# Variants of a nanobody against RS21-C6

Target, the bacterial RS21-C6 protein: MAHLKDKPTLTDLQQYMDAVCKERGWNTNNPLETFLLFSEEIGELAKAIRNHRGLYQEAAKANQKSVSIRQNLEEEFADVLGYILDLANQLDINLEQAFRDKEAVNEKREWS

Starting nanobody, numbered sequentially along the chain: DVQLVESGGGLVQPGGSLRLSCAASGRTSDVKQMGWFRQAPGKEREFIGAIYLLVGKAYYAVSEKGRFTISRDNSKNTLYLQMNSLRPEDTAVYYCAALLKSMGPFTVENADYWGQGTLVTVSS

Backbone model:
């Protein structure tokens, strides 16, 4: 079974996601289908954020409700990240390097 | 809430075929995946395959050898499992399950709703 390191790098997360998908036969290996599923998950994250905002407006509510809402928000962030990792794997993108390269470009613009 | 009702199980001879159905009702718009599992006597419940409802794409356990096909009828909220070339070791209770998430593998531990199961017995 695939194993996630205790303090994974972004590359470690991509490798872990690729291994899990292959072990389970889990994904479509089709970036367009994966993107549609990712887009649906962004909608779920939006709902989780809305529920989180409602929790702050109802600050006197029971701890059990707030824990469930918080856990769902965390899970949706993890799911959206999972789709980004999966898409990157399918398109042969190294996310860490892509981020570093883009950051270097942004710093040069600031000086220019 | 989502309710799942399986049907189509029964006694079949080796080499035969069966098609199982799973009717979903209730708050089905929240369901992202539907799938099939089975549990043979004395064994743990195991995943057979599932379908992503948004894109209509089925996927199967790595161990699956192509004898089973998952499909669905969108107009009736019904999931199907076509089982061909059945063998005595396919004898099991077959369960329909629903998952409210599309990300990650569909497992016994993360399934949100279960049907009651339908018994398939493959015997002479």
């Amino acid at each position: 079974m695939a194993h996630l390191k205790d303090k994974p790098t972004l590359t470690d997360l991509q490798q872990y996601m690729d291994a899990v998908c292959k072990e389970r036969g889990w994904n479509t290996n089709n970036p367009l289908e994966t993107f549609l599923l990712f887009s649906e998950e962004i909608g779920e994250l939006a709902k989780a954020i809305r529920n989180h905002r409602g929790l702050y407006q109802e600050a006197a509510k029971a701890n059990q409700k707030s824990v469930s809402i918080r856990q769902n928000l965390e899970e949706e962030f993890a799911d959206v990240l999972g789709y980004i990792l999966d898409l990157a794997n399918q398109l042969d993108i190294n996310l860490e390097q892509a981020f570093r390269d883009k950051e270097a470009v942004n710093e040069k613009r600031e000086w220019s | 809430d989502v309710q799942l009702v399986e049907s189509g199980g029964g006694l079949v001879q080796p080499g035969g075929s069966l098609r199982l159905s799973c009717a979903a009702s209730g708050r089905t718009s929240d369901v992202k995946q539907m799938g099939w599992f089975r549990q043979a006597p004395g064994k743990e419940r195991e995943f057979i395959g599932a379908i992503y409802l948004l894109v209509g794409k089925a996927y199967y356990a790595v161990s699956e050898k192509g004898r089973f096909t998952i499909s669905r009828d969108n107009s009736k909220n019904t999931l199907y499992l076509q089982m061909n070339s059945l063998r005595p070791e396919d004898t099991a209770v077959y369960y329909c399950a629903a998952l409210l998430k599309s990300m990650g593998p569909f497992t016994v531990e993360n399934a949100d709703y279960w049907g009651q199961g339908t018994l398939v017995t493959v015997s002479s």

All structures here were computed rather than measured, so every effect on binding is a prediction.

## 1. K57→S/N110→T

K57→S/N110→T was predicted to render the binder more potent at binding the target. In the binder's CDR2 loop, K57 had rested against target T28, whereas the shorter serine formed a hydrogen bond with target E33. Position 110, in CDR3, went from having no stable contact to grazing target K65. The hydrogen bond is a plausible source of the gain, although neither replacement was tested alone. Both were carried forward.

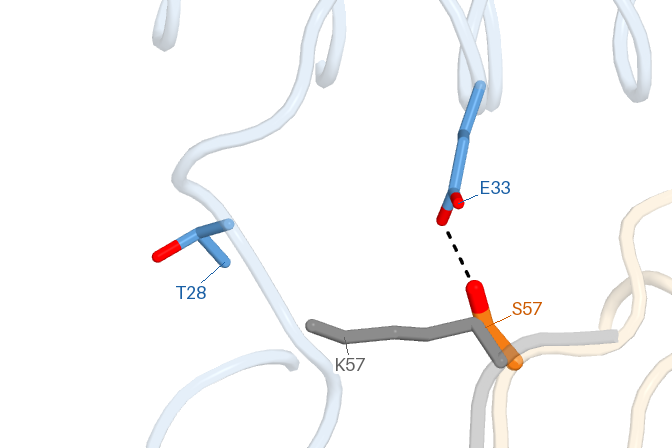
K57→S beside target T28 and E33, with the old side chain gray, the new one orange and target residues blue. In every panel, a dashed line is a polar contact in that particular model; the description keeps to bonds found in a majority of the models.

## 2. Y52→F/S102→T/M103→F

Y52→F/S102→T/M103→F was favorable for predicted binding. In CDR2, F52 kept the tyrosine's contact with target L37 and added target W26. In CDR3, T102 preserved the hydrogen bonds to target E41 and Y83 and also leaned against Y83. F103 retained the methionine's contacts with target W26, D79, G82 and Y83 while reaching M17.

Elsewhere, binder K32 gained a salt bridge to target E40, and binder P105 lost its packing against target R24. Broader nonpolar contact may explain the improvement, but this variant could not apportion the credit. It became the running best.

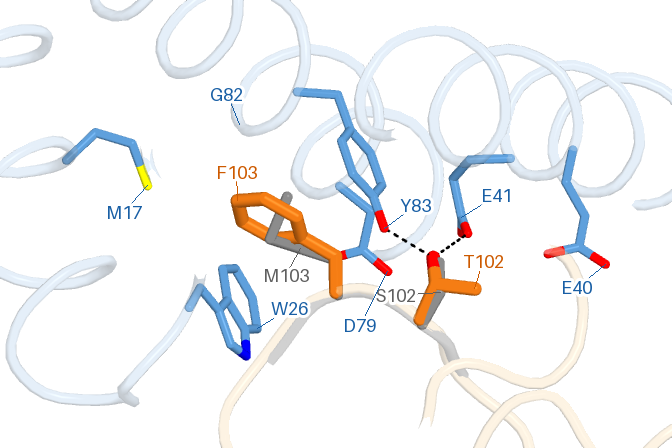
M103→F and S102→T among target M17, W26, E40, E41, D79, G82 and Y83.

## 3. A111→V

The A111→V variant was predicted to bind the target about as well as the running best. Neither side chain at this CDR3 position made a lasting target contact, so the added bulk presumably had nothing to engage. Binder T102 lost its backbone hydrogen bond to target Y83 at no evident cost. Alanine was retained.

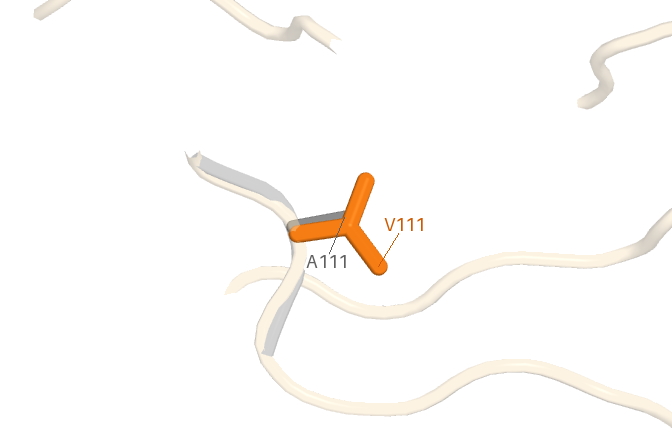
A111→V, with no target residue near enough to be drawn.

## 4. F52→R/F103→S/P105→I

The modelled interface of F52→R/F103→S/P105→I was far worse than that of the running best. R52 still lay against target W26 and L37, but brought a charge to these nonpolar partners. S103 formed hydrogen bonds with target E41 and D79 while giving up M17 and W26, and I105 in CDR3 settled against target R24. The new contacts apparently could not make up for two missing phenyl rings, though neighboring contacts also changed, including loss of the salt bridge from binder K32 to target E44. None of the replacements was kept.

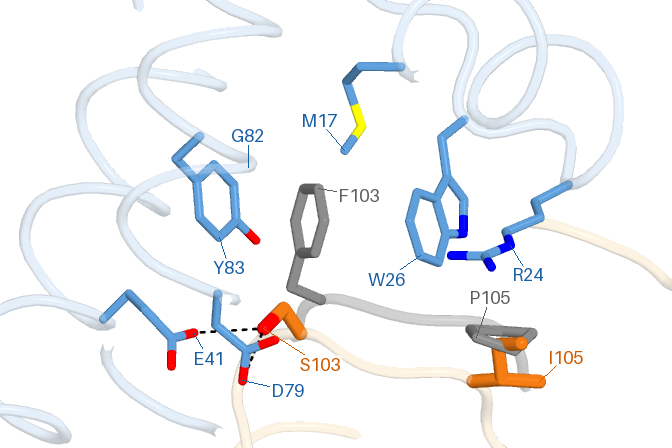
F103→S and P105→I with target M17, R24, W26, E41, D79, G82 and Y83.

## 5. F52→Y/F103→L

Predicted engagement of the target by the F52→Y/F103→L variant waned sharply. Y52 touched only target L37, and L103 kept target D79, G82 and Y83 without reaching M17 or W26. Both positions had thus let go of the target's tryptophan, a likely cause of the decline. Renewed contact between binder P105 and target R24 did not rescue the variant, and it was discarded.

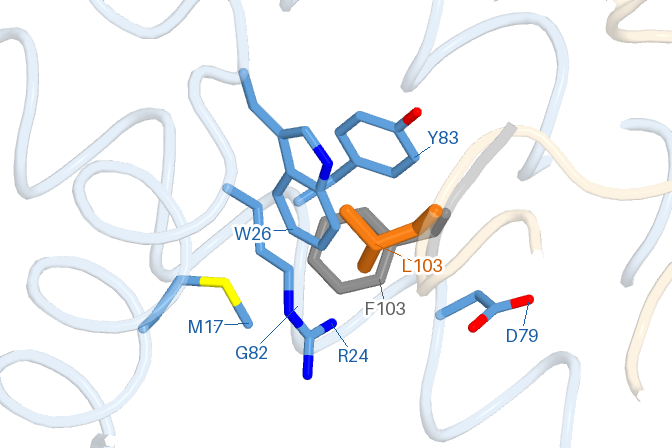
F103→L near target M17, R24, W26, D79, G82 and Y83.

## 6. K32→L/Y59→V/F103→T

K32→L/Y59→V/F103→T was predicted to make the binder far less potent. The variant could not be placed reliably on the target, so only the former contacts offer clues. K32 in CDR1 had formed salt bridges with target E40 and E44, which leucine cannot do. Y59 in CDR2 and F103 had both set rings against target W26, and small branched side chains would probably cover it poorly. The running best was unchanged.

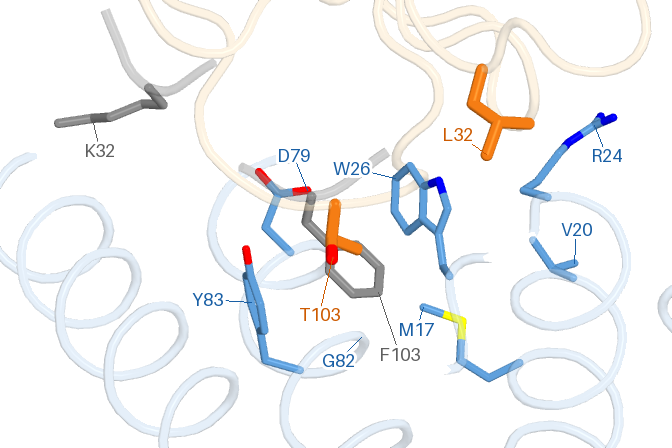
F103→T and K32→L, shown with target M17, V20, R24, W26, D79, G82 and Y83.

## 7. T102→F

T102→F was strongly unfavorable for computed binding. Threonine had made hydrogen bonds to target E41 and Y83. Phenylalanine, which has no hydroxyl, lost them and lay against target L37 and E40, while binder K32 ceased to pack against that glutamate. This single replacement suggests that the site suits a small polar group better than a large nonpolar one. It was rejected.

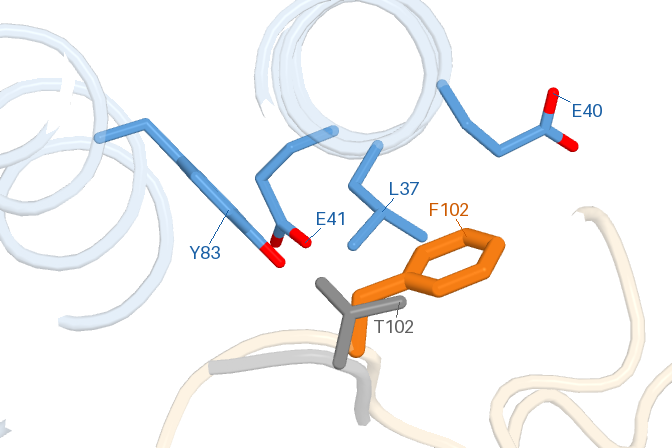
T102→F beside target L37, E40, E41 and Y83.

## 8. T102→S

The T102→S variant was predicted to bind the target better. Serine, the starting residue, kept the side-chain hydrogen bonds to target E41 and Y83, but lacked threonine's packing and backbone bond with Y83. Binder K32 also lost its salt bridge to target E40. These contacts do not explain the gain, though threonine's methyl group may have crowded the site. Serine was carried forward, and the benefit in variant 2 now appeared to lie with one or both phenylalanines.

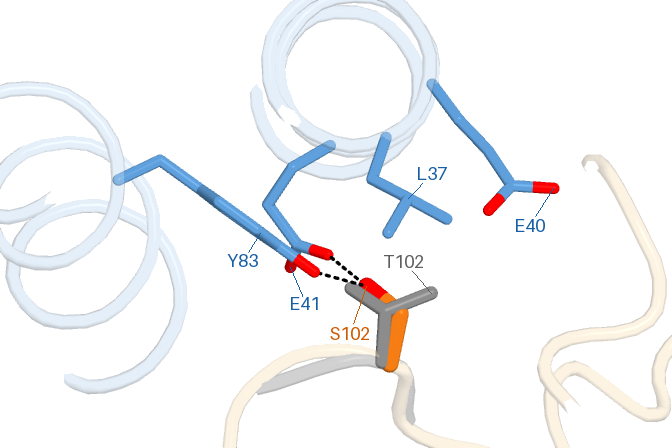
T102→S beside target L37, E40, E41 and Y83.

## 9. F52→V/F103→M

For F52→V/F103→M, the computed interface was much poorer than that of the running best. V52 reached only target L37, while M103 touched target D79, G82 and Y83 but neither M17 nor W26. As in variant 5, a large decline accompanied the withdrawal of both positions from target W26, although the share of each replacement remained open. The pair was not adopted.

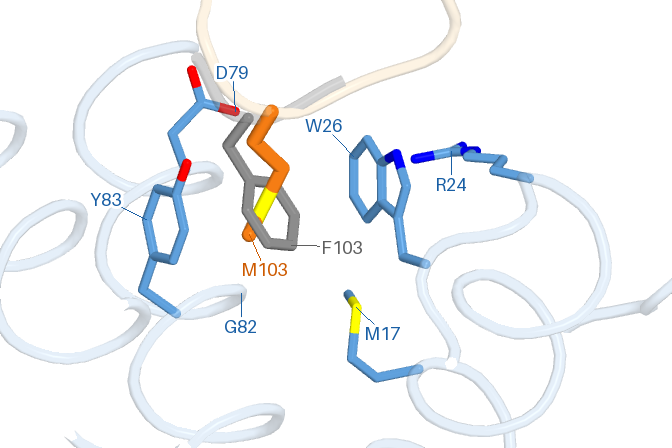
F103→M near target M17, R24, W26, D79, G82 and Y83.

## 10. V55→G/F103→W

Modelled engagement by the V55→G/F103→W variant fell steeply, and no trustworthy arrangement of the complex emerged. V55 in CDR2 had contacted target E33, L36 and L37, and glycine offers no side chain to cover that stretch of helix. Tryptophan may also have been too large for the space that binder F103 occupied. Either could have been responsible, and neither was kept.

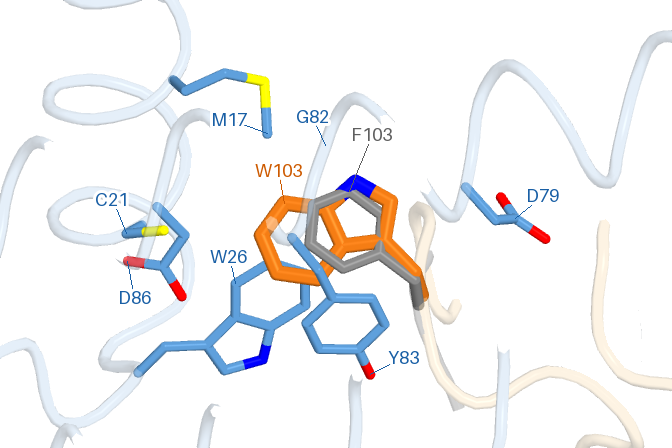
F103→W among target M17, C21, W26, D79, G82, Y83 and D86.

## 11. F103→M

F103→M left the binder's predicted potency about the same. Methionine lost target M17 but held W26, D79, G82 and Y83, as a long, flexible nonpolar chain can often stand in for a ring. The contact with target M17 therefore seemed dispensable, and the decline in variant 9 pointed toward F52→V. The running best kept F103.

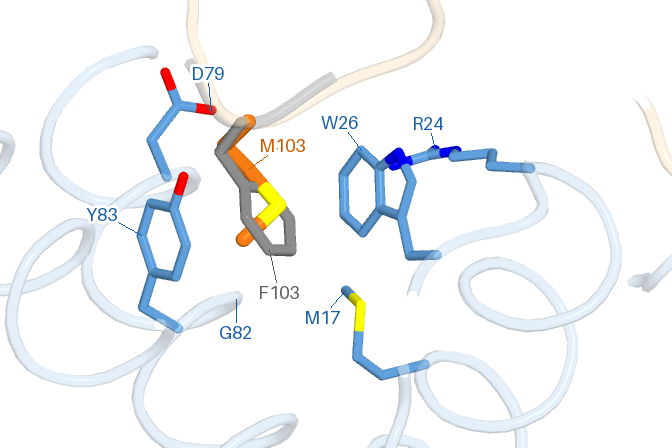
F103→M with target M17, R24, W26, D79, G82 and Y83.

## 12. F52→W

F52→W was roughly neutral for predicted binding. The larger ring met the same target residues, W26 and L37, and binder S102 gained a backbone hydrogen bond to target Y83. The site apparently had room for a bigger aromatic group but offered it no new partner. F52 stayed.

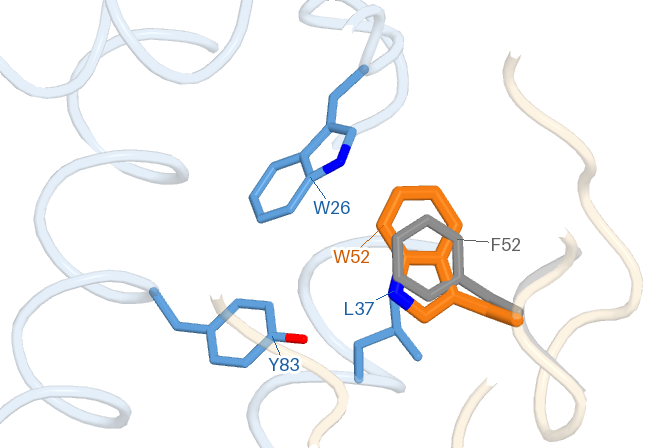
F52→W beside target W26, L37 and Y83.

## 13. A111→V

The A111→V variant, now made with serine at binder position 102, was again predicted to bind about as well as the running best. Position 111 still had no steady partner on the target, consistent with a place outside the interface. Binder P105 gained contact with target R24 without apparent benefit, and the replacement was not kept.

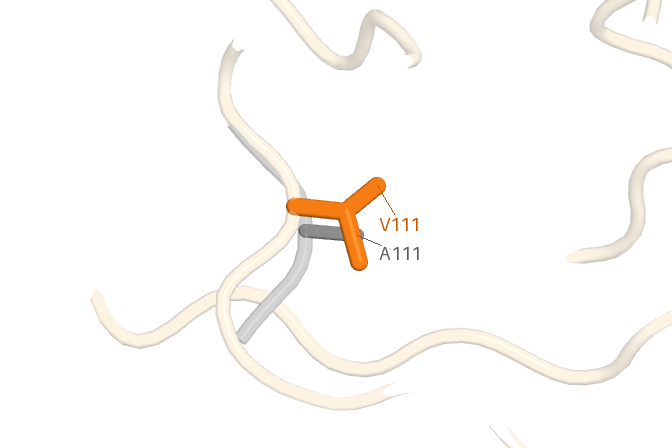
A111→V, with no target residue within drawing distance.

## 14. F52→V

The predicted interface for F52→V was far worse than that of the running best. Valine maintained contact with target L37 but fell short of W26. Gains elsewhere, including a salt bridge from binder K32 to target E40, did not compensate. This replacement alone was thus enough to produce a decline like that of variant 9. Since tryptophan was tolerated, position 52 probably needs to span both target W26 and L37. Phenylalanine was retained.

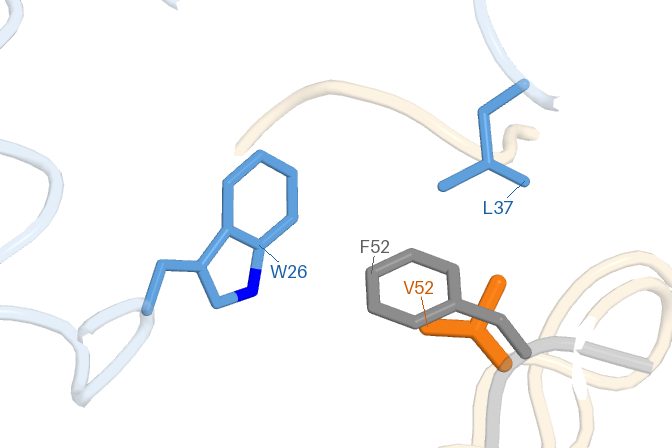
F52→V beside target W26 and L37.

## 15. V55→W/S102→R

Computed engagement by the V55→W/S102→R variant weakened greatly, and its position on the target was uncertain. Binder V55 had fitted against target E33, L36 and L37, and binder S102 had bonded to target E41 and Y83. Arginine might seem suited to the nearby glutamates, but both replacements added considerable bulk, and crowding at either site is a reasonable explanation. Both were dropped.

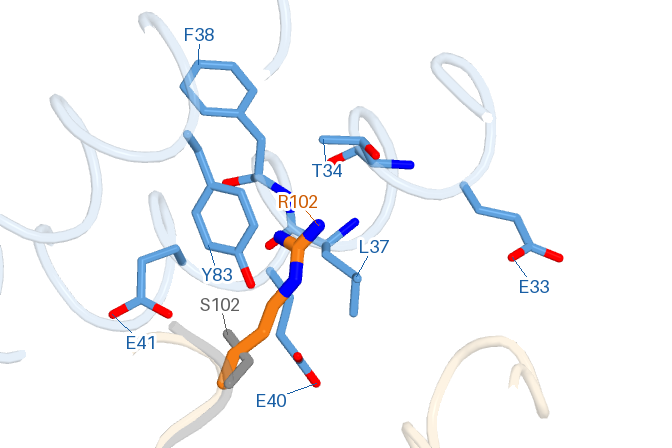
S102→R, with the variant laid onto the running best's pose, among target E33, T34, L37, F38, E40, E41 and Y83.

## 16. Y59→I

Y59→I was predicted to render the binder much less potent. Tyrosine had covered G25 and W26 in a target loop, whereas isoleucine touched only W26. Glycine leaves its backbone accessible to a flat ring, and a shorter, branched side chain probably could not reproduce that fit. Y59 was kept.

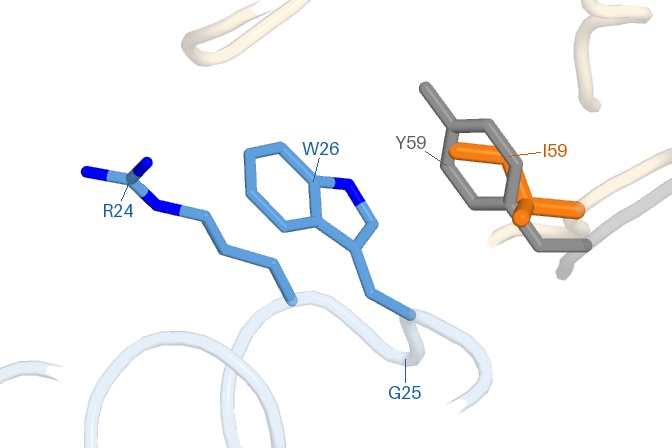
Y59→I beside target R24, G25 and W26.

## 17. L54→I/Y59→M/K101→P

L54→I/Y59→M/K101→P was highly unfavorable for modelled binding. In CDR2, L54 had pressed against target L36, L37 and E40, but I54 only brushed the two leucines. M59 kept target G25 and lost W26. In CDR3, P101 exchanged the lysine's salt bridges to target E75 and E76 for packing against E40 and E44. The whole binder shifted, and its K32 lost hold of those last two glutamates. With both packing and charge pairing disturbed, no single cause could be assigned. The variant was set aside.

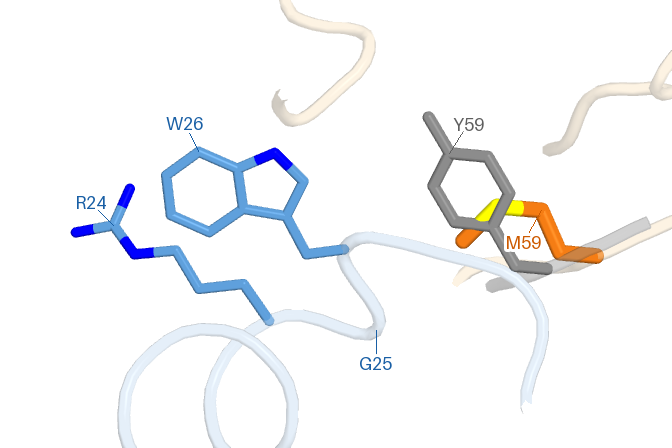
Y59→M beside target R24, G25 and W26.

## 18. F52→L/Y59→F/F103→Y

The F52→L/Y59→F/F103→Y variant was predicted to bind the target far worse. L52 lost target W26 and only skimmed L37, F59 lost target G25, and Y103 lost target W26 while keeping its other partners. The replacements were chemically modest, but together they thinned the cover over the target loop, which probably explains the result. None was carried forward.

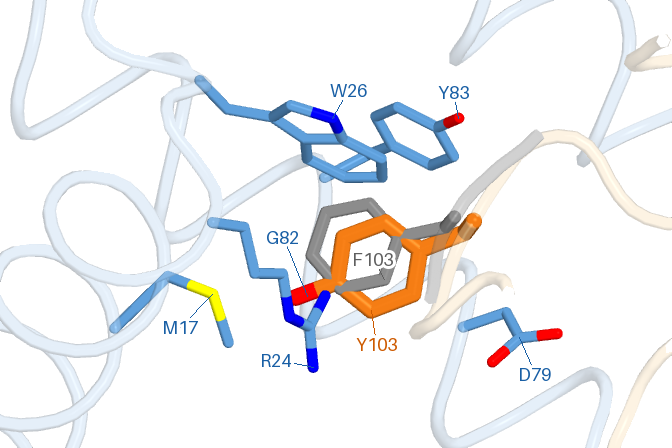
F103→Y near target M17, R24, W26, D79, G82 and Y83.

## The final design

Variant 8 was the best overall, with predicted binding far better than that of the starting nanobody. It differed from the start by Y52→F/K57→S/M103→F/N110→T.

Final sequence: DVQLVESGGGLVQPGGSLRLSCAASGRTSDVKQMGWFRQAPGKEREFIGAIFLLVGSAYYAVSEKGRFTISRDNSKNTLYLQMNSLRPEDTAVYYCAALLKSFGPFTVETADYWGQGTLVTVSS

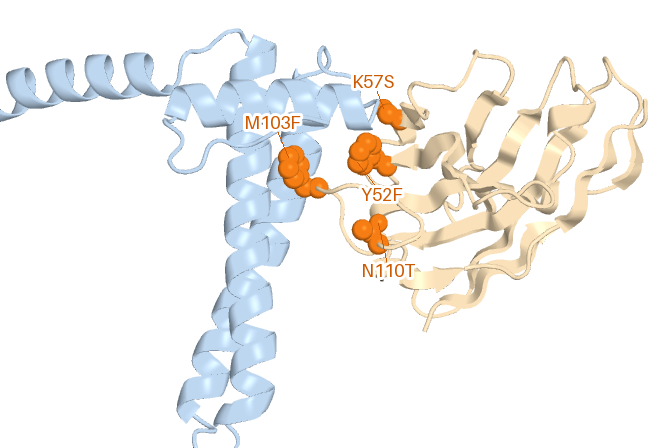
The final complex, with the target pale blue, the binder pale orange and side chains that differ from the start as orange spheres.

## What this target wants from a binder

The predictions favor a binder that surrounds target W26 from positions 52, 59 and 103. They prefer phenylalanine or tryptophan at 52, tyrosine at 59, and phenylalanine or methionine at 103. At binder position 102 they favor a small hydroxyl side chain, serine over threonine, bonded to target E41 and Y83.

Other preferences are less certain because those positions changed only in combination. The favored design sets aliphatic L54 and V55 against target L36 and L37, and bonds S57 to target E33. Its lysines meet the acidic helices, with binder K32 at target E44 and binder K101 at target E75 and E76.

The predictions argue most directly against short branched side chains at binder positions 52 and 59 and a bulky ring at 102. They also caution against combinations that uncover target W26 or remove the binder's salt-bridging lysines.